# Editing a minibinder against a limonene-1,2-epoxide hydrolase domain-containing protein

The target is a bacterial limonene-1,2-epoxide hydrolase domain-containing protein.

Target sequence: MGNQENWKIARNEGVVRAFLKGWDNRDVEACMAVVTDDMCYLNQPLEAIRGKANVRKMIASIFVPAKKVEFKLVNVFGHENKVITERVDQWDWNGSGTWQMALKVCGMFELTDDGKIYEWREYYDNEYWTKMGGPSLEL

Starting binder: SDEEEDKEVKALMAEFFGAAMKNPDNEEAQQIVYEAFKAYNAYLDGKITKKQHLKIARELRAELIKALA

A model of the two together, with the target as the first chain:
Amino acid sequence: MGNQENWKIARNEGVVRAFLKGWDNRDVEACMAVVTDDMCYLNQPLEAIRGKANVRKMIASIFVPAKKVEFKLVNVFGHENKVITERVDQWDWNGSGTWQMALKVCGMFELTDDGKIYEWREYYDNEYWTKMGGPSLEL
Amino acid sequence: SDEEEDKEVKALMAEFFGAAMKNPDNEEAQQIVYEAFKAYNAYLDGKITKKQHLKIARELRAELIKALA
């Protein structure tokens, strides 16, 4: 019963893990290797960033001040073509040498049948992000 | 080398994915591929090393070849 759905769920969870590891490594191209050309990135409550080129640009711009990143996975739940992550994202802004912000995030990922992320929605305290030194999440 | 191991991981996982897609009614193959992705996820989580993952994946690939024969 769960054979074909089981491996797809595990595959989808792995794709999302690899994407987030790209952030930990500050490796934009590793992140982009697992997304579709028309990927949509939504940081609530902000407007969507649409298209792989724009998503690449946004992630790269965040890495300018984010000198170290560590996305700590608390929970990862896959179901059908969706993956939900509960995380604590740690950020070192501008090379301070310490974790200046630990942001609690719930992220939803939608994947194609062949395992590419086409939509990524991030739910988090945007006021806290800004207050604690997070860069603009708008292009 | 570390780069060669990274390429091998990528190739093995692509092979598991392709086999599962081509053989939806082969329950043994479906289960093997599920185990392959579980091992990969453990590696990504840092619970096993890359070398430990490759050992498991190579063994699962040998089982997959038999299941598809």

All structures and binding effects here are computed rather than measured, so they may be mistaken.

## Glu27Thr

Glu27, in the binder's second helix, makes no lasting contact with the target. Introduced into the binder, Glu27Thr gives a predicted affinity that is about the same. The threonine only grazes target Met1, probably too little to matter, and the starting binder remains the working design.

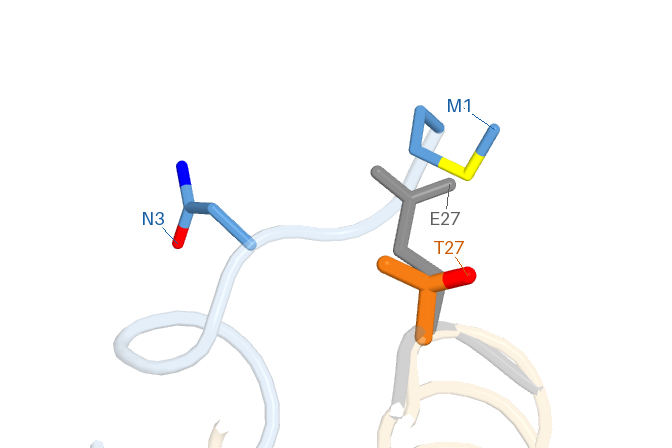
Glu27Thr near target Met1 and Asn3, with the old side chain in gray, the new one in orange and target residues in blue. Only one of the repeated predictions is pictured each time, with dashes for its possible hydrogen bonds; the text goes by what most predictions agree on, which may be fewer bonds.

## Val33Asp + Phe37Leu

In the second helix, Val33 rests on target Trp7, and Phe37 on target Trp7, Ala10 and Arg11. If Val33Asp + Phe37Leu is made, the binder is expected to bind far worse. No reliable bound arrangement emerges, and the pair is dropped. A charge beside the tryptophan or the loss of an aromatic ring could be responsible.

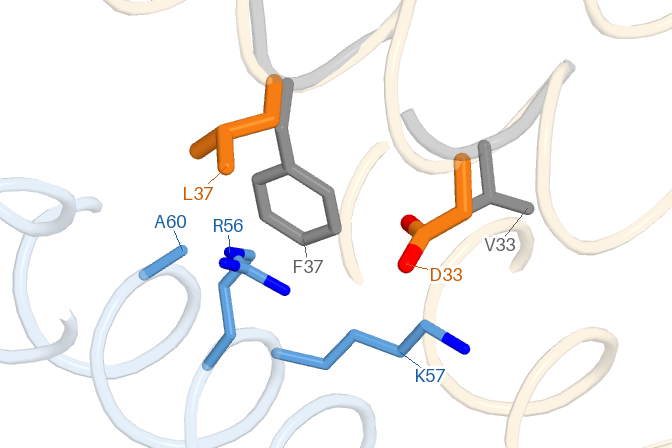
Val33Asp + Phe37Leu near target Arg56, Lys57 and Ala60, with the old binder overlaid on the new pose.

## Phe37Tyr

Phe37Tyr adds a hydroxyl to the ring that lies against target Trp7, Ala10 and Arg11. The calculations indicate that this edit favors complex formation. Tyrosine touches the same residues, so the contacts do not explain the gain, although a polar tip may suit the neighborhood of an arginine. Tyr37 enters the working design.

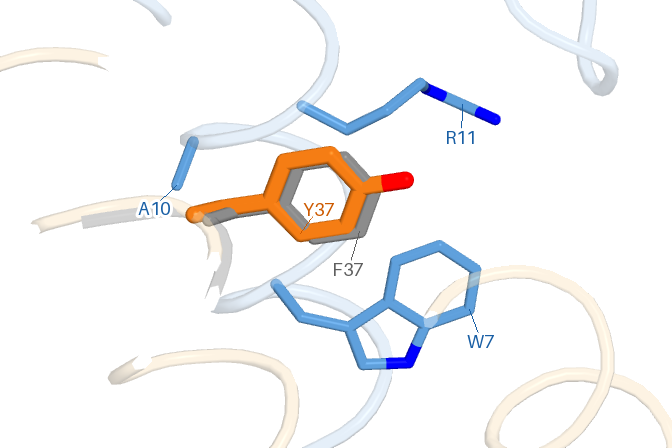
Phe37Tyr with target Trp7, Ala10 and Arg11.

## Gln30Lys + Val33Ala

Binder Gln30, in the second helix, touches target Asn3 and Gln4 and hydrogen-bonds to Trp7 and the Gln4 backbone. Binder Val33 also meets Trp7. The predicted call on Gln30Lys + Val33Ala is that it enhances binding.

Lys30 forms a salt bridge with target Glu5 and lies along Trp7, Ala33 keeps its tryptophan contact, and binder Phe17 now reaches target Arg11. The charge pair or a closer fit around the smaller alanine could help, but their effects cannot be separated. Both edits are carried forward.

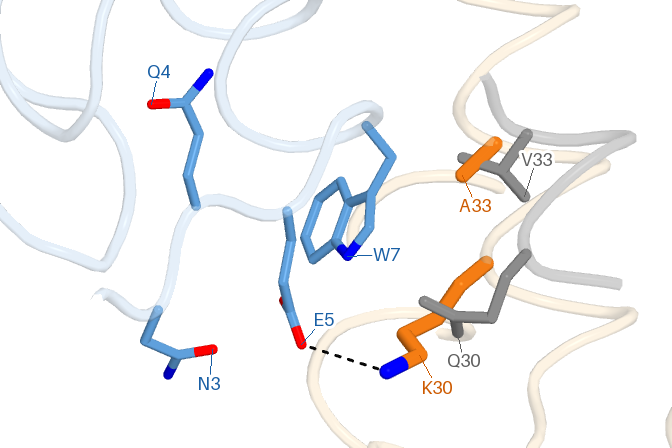
Gln30Lys + Val33Ala with target Asn3, Gln4, Glu5 and Trp7.

## Met21Glu

Met21, in the binder's first helix, leans on target Trp7 and Asp114. Relative to the working design, Met21Glu seems to disfavor complex formation in the model. Glutamate only brushes Trp7 and loses Asp114, plausibly because it offers less nonpolar surface and repels the aspartate. Methionine stays.

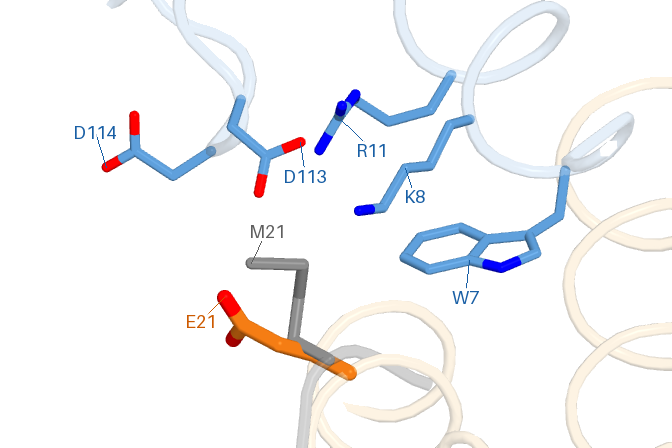
Met21Glu with target Trp7, Lys8, Arg11, Asp113 and Asp114.

## Phe17Leu

Phe17, also in the first helix, contacts target Trp7, Arg11 and Asp114. Engineered into the working design, Phe17Leu roughly preserves predicted binding. Leucine keeps only the Trp7 contact, and binder Tyr37 loses touch with that tryptophan. The phenyl ring therefore appears dispensable, but with no clear gain the edit is not kept.

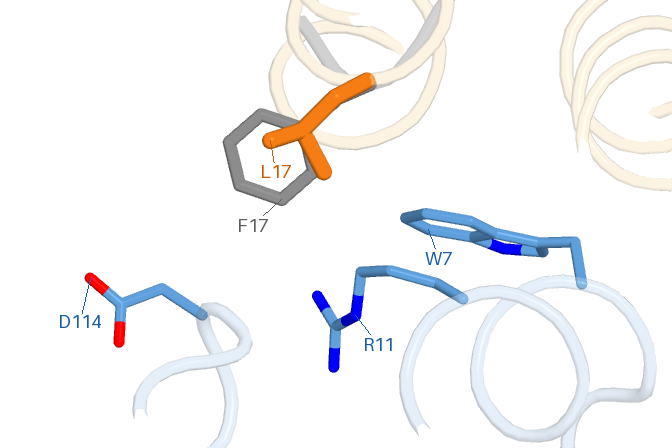
Phe17Leu with target Trp7, Arg11 and Asp114.

## Tyr37Arg

The ring of binder Tyr37 covers target Trp7, Ala10 and Arg11. Introduced into the binder, Tyr37Arg gives a computed affinity that is severely compromised. The candidate has no dependable placement on the target and is set aside. Arginine removes the aromatic face that both phenylalanine and tyrosine provide, and its charge may be repelled by Arg11.

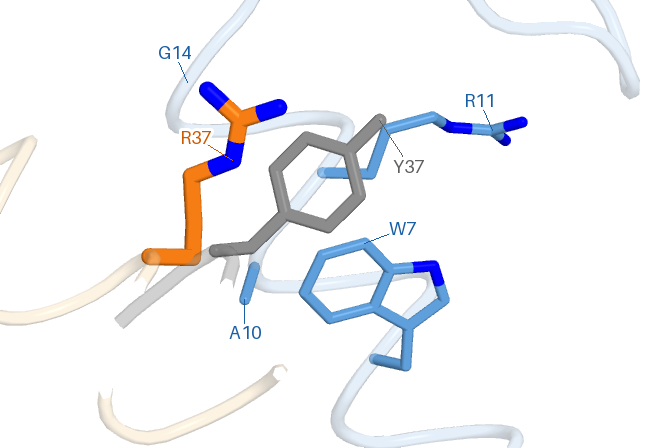
Tyr37Arg with target Trp7, Ala10, Arg11 and Gly14.

## Phe17Ile

This candidate replaces binder Phe17, which touches target Trp7, Arg11 and Asp114, with an isomer of leucine. If Phe17Ile is made, the binder is predicted to bind much worse.

Isoleucine retains Trp7 and Arg11, while the Asp114 contact and the one between binder Tyr37 and Trp7 disappear. Leucine loses these too without harm, so they do not explain the drop. Isoleucine branches next to the backbone, which may sit poorly in this helix. The edit is dropped.

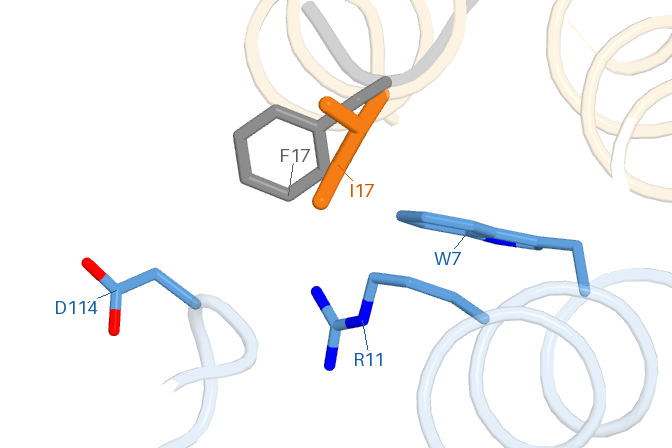
Phe17Ile with target Trp7, Arg11 and Asp114.

## Ala20Ile

Ala20 sets its methyl group against target Trp7 from the binder's first helix. The calculations indicate that Ala20Ile disfavors complex formation. Isoleucine still touches Trp7, but binder Ala33 and Tyr37 no longer do, suggesting that the extra bulk wedges the tryptophan away from the second helix. Alanine is retained.

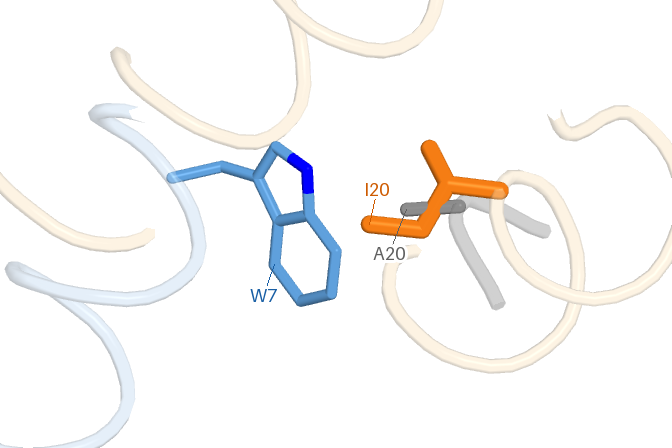
Ala20Ile with target Trp7.

## Phe17Trp + Asn41Glu

Binder Phe17 meets target Trp7, Arg11 and Asp114. Asn41, in the second helix, hydrogen-bonds to the target backbone at Ala10 and Gly14 and touches target Arg17. For Phe17Trp + Asn41Glu, the predicted call is sharply reduced binding.

No convincing complex forms in the model, and neither edit is kept. Tryptophan may be too large, and a charged glutamate cannot donate hydrogen bonds as an amide does. Either edit could account for the loss.

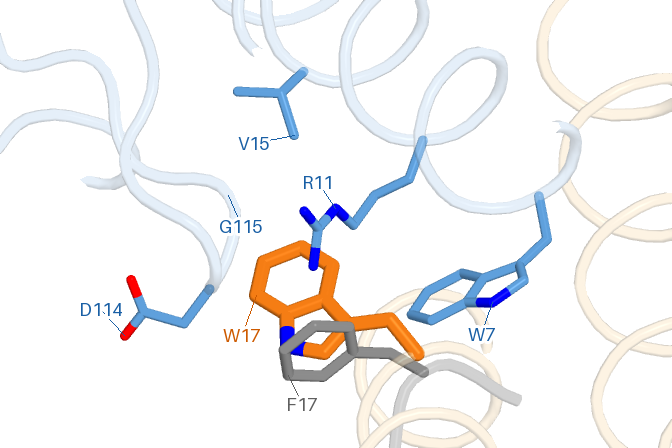
Phe17Trp with target Trp7, Arg11, Val15, Asp114 and Gly115.

## Tyr37Phe

This edit restores the original residue at binder position 37, where tyrosine contacts target Trp7, Ala10 and Arg11. Relative to the working design, Tyr37Phe seems to disfavor the modelled complex. Phenylalanine keeps Ala10 and Arg11 but not Trp7. The comparison now supports the hydroxyl in both directions, though its role remains unclear, and Tyr37 stays.

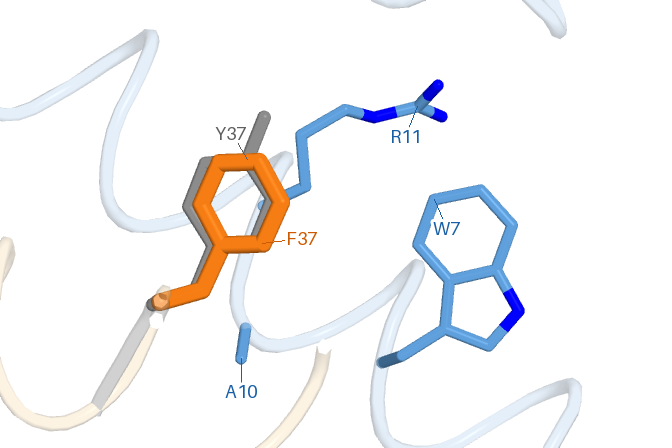
Tyr37Phe with target Trp7, Ala10 and Arg11.

## Ala33Ile

Binder Ala33 lies directly against target Trp7. Engineered into the working design, Ala33Ile greatly loosens predicted binding. Isoleucine still touches the tryptophan, so a lost contact is not the explanation. A space that accepts alanine, and earlier valine, may be too tight for anything larger. The edit is discarded.

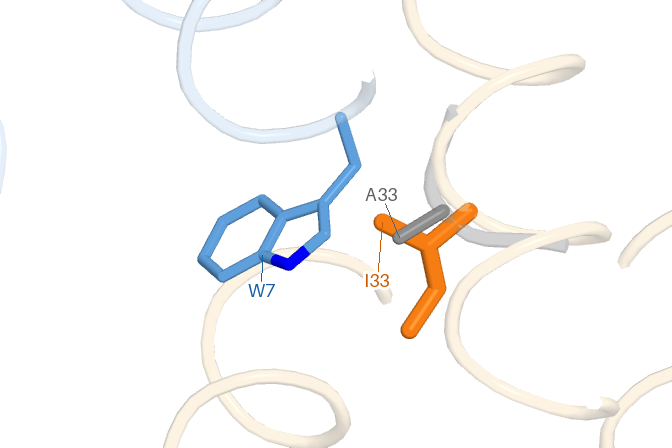
Ala33Ile with target Trp7.

## Met21Leu

Binder Met21 spans target Trp7 and Asp114. Introduced into the binder, Met21Leu gives a predicted affinity that is much weaker. The candidate cannot be placed with confidence and is not kept. Since both glutamate and hydrophobic leucine fall short, the site probably depends on methionine's combination of nonpolar surface and flexible, unbranched reach.

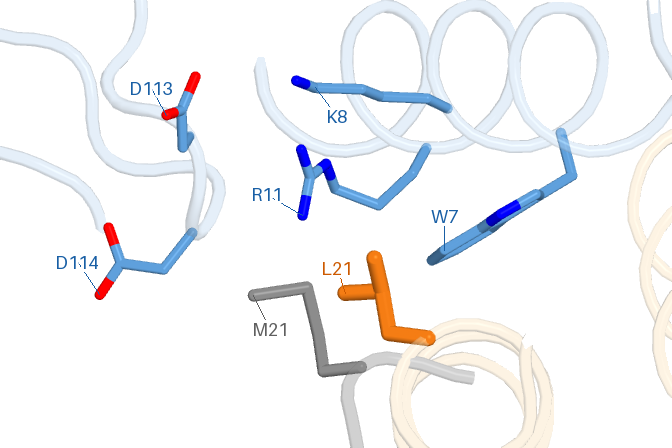
Met21Leu with target Trp7, Lys8, Arg11, Asp113 and Asp114.

## Tyr34Phe + Asp45Gln

On the second helix, Tyr34 touches target Asn6, Trp7 and Ala10, while Asp45 forms a salt bridge with target Arg17. If Tyr34Phe + Asp45Gln is made, the binder is expected to bind far worse. Its position on the target becomes uncertain, and the pair is dropped. Neutral glutamine cannot form the salt bridge, but this candidate alone cannot distinguish that loss from the missing hydroxyl.

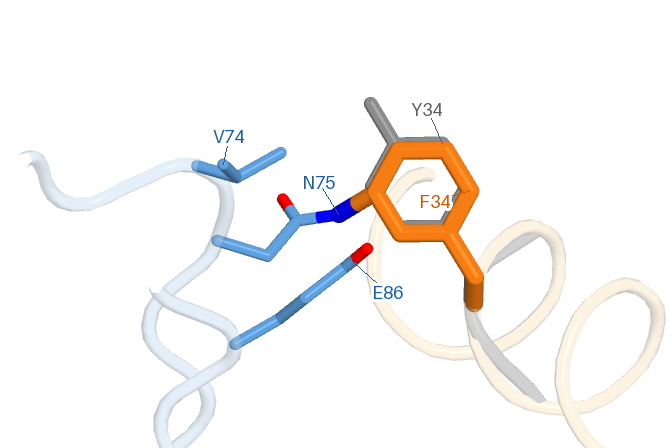
Tyr34Phe near target Val74, Asn75 and Glu86, with the old binder overlaid on the new pose.

## Ala20Trp

Binder Ala20, which touches target Trp7, here receives the largest side chain. The calculations indicate that Ala20Trp strongly disfavors complex formation. No trustworthy binding mode remains. Together with the milder loss from isoleucine, this suggests a penalty that grows with size, and alanine stays.

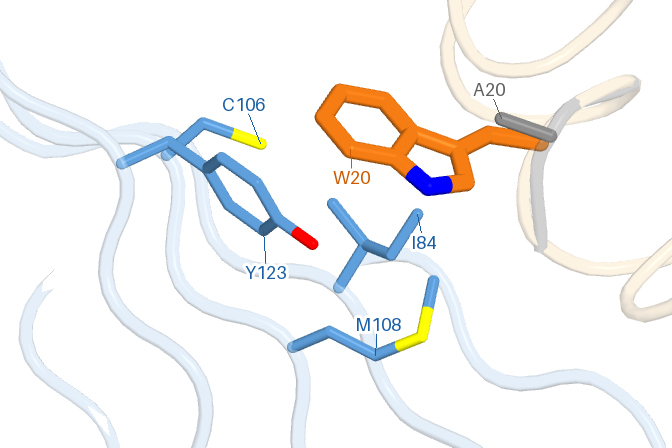
Ala20Trp near target Ile84, Cys106, Met108 and Tyr123, with the old binder overlaid on the new pose.

## Leu44Val + Asp45Lys

Late in the second helix, Leu44 rests on target Gly14 and Arg17, and Asp45 pairs with that arginine. The predicted call on Leu44Val + Asp45Lys is a large reduction in binding. The model finds no well-defined complex, and the working design is unchanged. Lysine may turn attraction into repulsion and valine has a shorter reach, but neither effect is isolated.

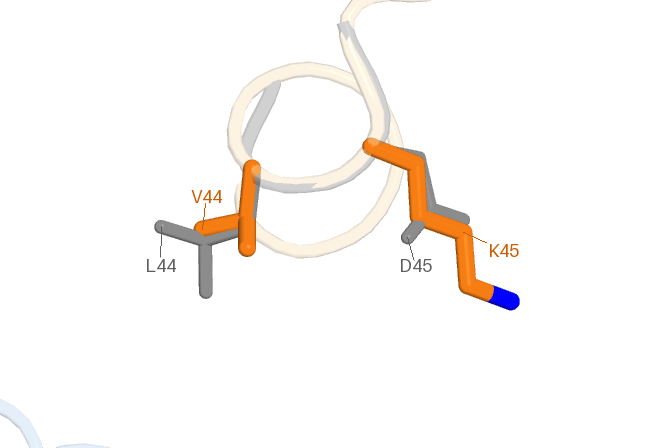
Leu44Val + Asp45Lys, with the old binder overlaid on the new pose.

## Ala33Asp + Leu44Gln

Binder Ala33 contacts target Trp7, and binder Leu44 contacts target Gly14 and Arg17. Relative to the working design, Ala33Asp + Leu44Gln seems to disfavor the computed complex heavily. Again no reliable arrangement appears, and both edits are discarded. Each puts a polar group at a nonpolar contact. Both candidates containing Asp33 fare badly, consistent with a cost for burying charge, although each carries another edit.

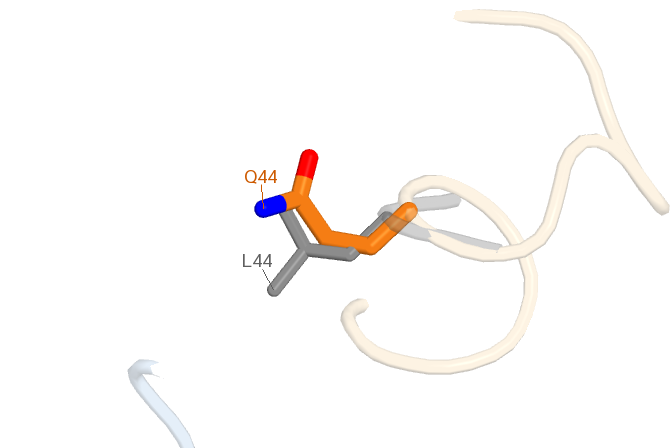
Leu44Gln, with the old binder overlaid on the new pose.

## Phe17Asn

Binder Phe17 lies against target Trp7, Arg11 and Asp114. Engineered into the working design, Phe17Asn greatly tightens predicted binding.

Asparagine gives up Trp7 but stays against Arg11, hydrogen-bonding to it and to the backbone of Asp114. Binder Met21 gains a contact with target Asp113, while binder Tyr37 loses its contact with Trp7. The small amide probably satisfies polar groups that phenylalanine, leucine and isoleucine side chains cannot. Asn17 joins the working design.

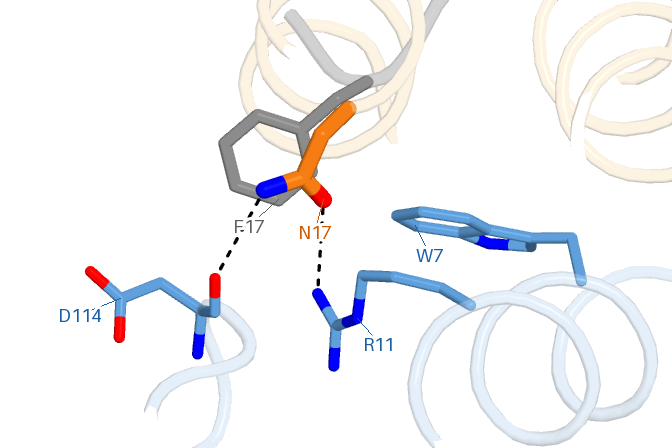
Phe17Asn with target Trp7, Arg11 and Asp114.

## Tyr34Phe

Binder Tyr34, which touches target Asn6, Trp7 and Ala10, is now edited alone. Introduced into the binder, Tyr34Phe gives a predicted affinity that is essentially conserved. Phenylalanine makes the same contacts, so the ring appears sufficient. This points toward Asp45Gln as the cause of the earlier paired loss, although position 17 has since changed. Without a clear gain, Tyr34 stays.

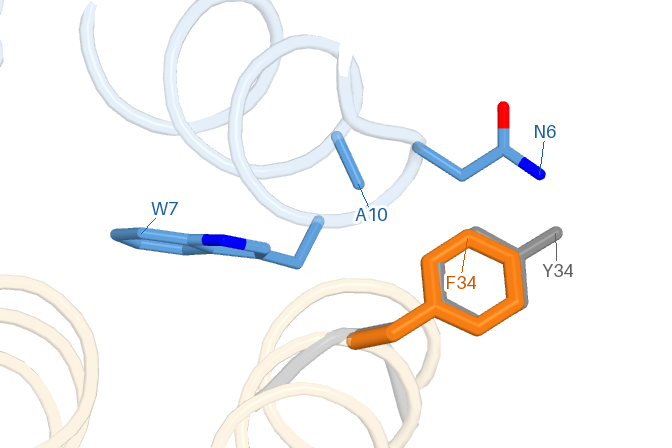
Tyr34Phe with target Asn6, Trp7 and Ala10.

## Phe17Asn + Gln30Lys + Val33Ala + Phe37Tyr

The best design overall carries these four edits. It is predicted to bind far better than the starting binder, and its interface is modelled with confidence.

Final sequence: SDEEEDKEVKALMAEFNGAAMKNPDNEEAKQIAYEAYKAYNAYLDGKITKKQHLKIARELRAELIKALA

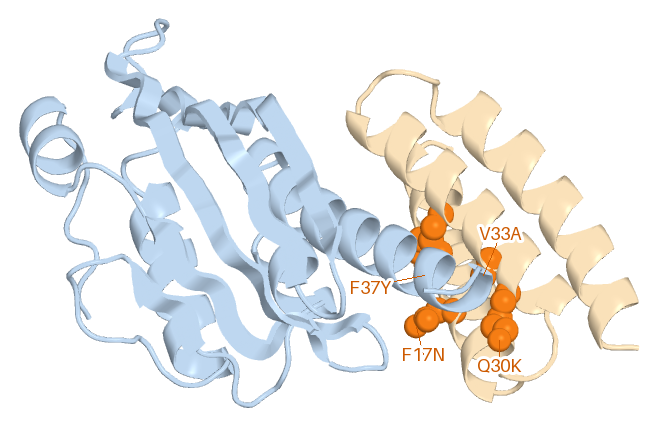
The whole final complex, with the target in pale blue, the binder in pale orange and side chains that differ from the start as orange spheres.

## What this target wants from a binder

The predictions favor a close fit around target Trp7, supplied by binder positions 20, 21, 30, 33 and 34. They prefer small alanines at 20 and 33 and methionine at 21, and accept either tyrosine or phenylalanine at 34. Lysine at 30 is supported only together with Ala33, and in the final model it touches target Gln4 and Trp7 without the Glu5 salt bridge.

Near target Arg11, the predictions favor side chains with polar groups: asparagine at binder position 17, for hydrogen bonds to Arg11 and the Asp114 backbone, and tyrosine at 37, against Ala10 and Arg11.

Farther along, binder Tyr40 touches target Gly14, Asn41 bonds to the target backbone, Leu44 covers target Gly14, Arg17 and Ala18, and Asp45 pairs with target Arg17. Keeping an amide at 41, a nonpolar side chain at 44 and an acid at 45 looks prudent, though the evidence comes only from paired edits.

The predictions argue against bulk at binder positions 20 and 33, isoleucine at 17, glutamate or leucine at 21, arginine at 37 and, less certainly, aspartate at 33.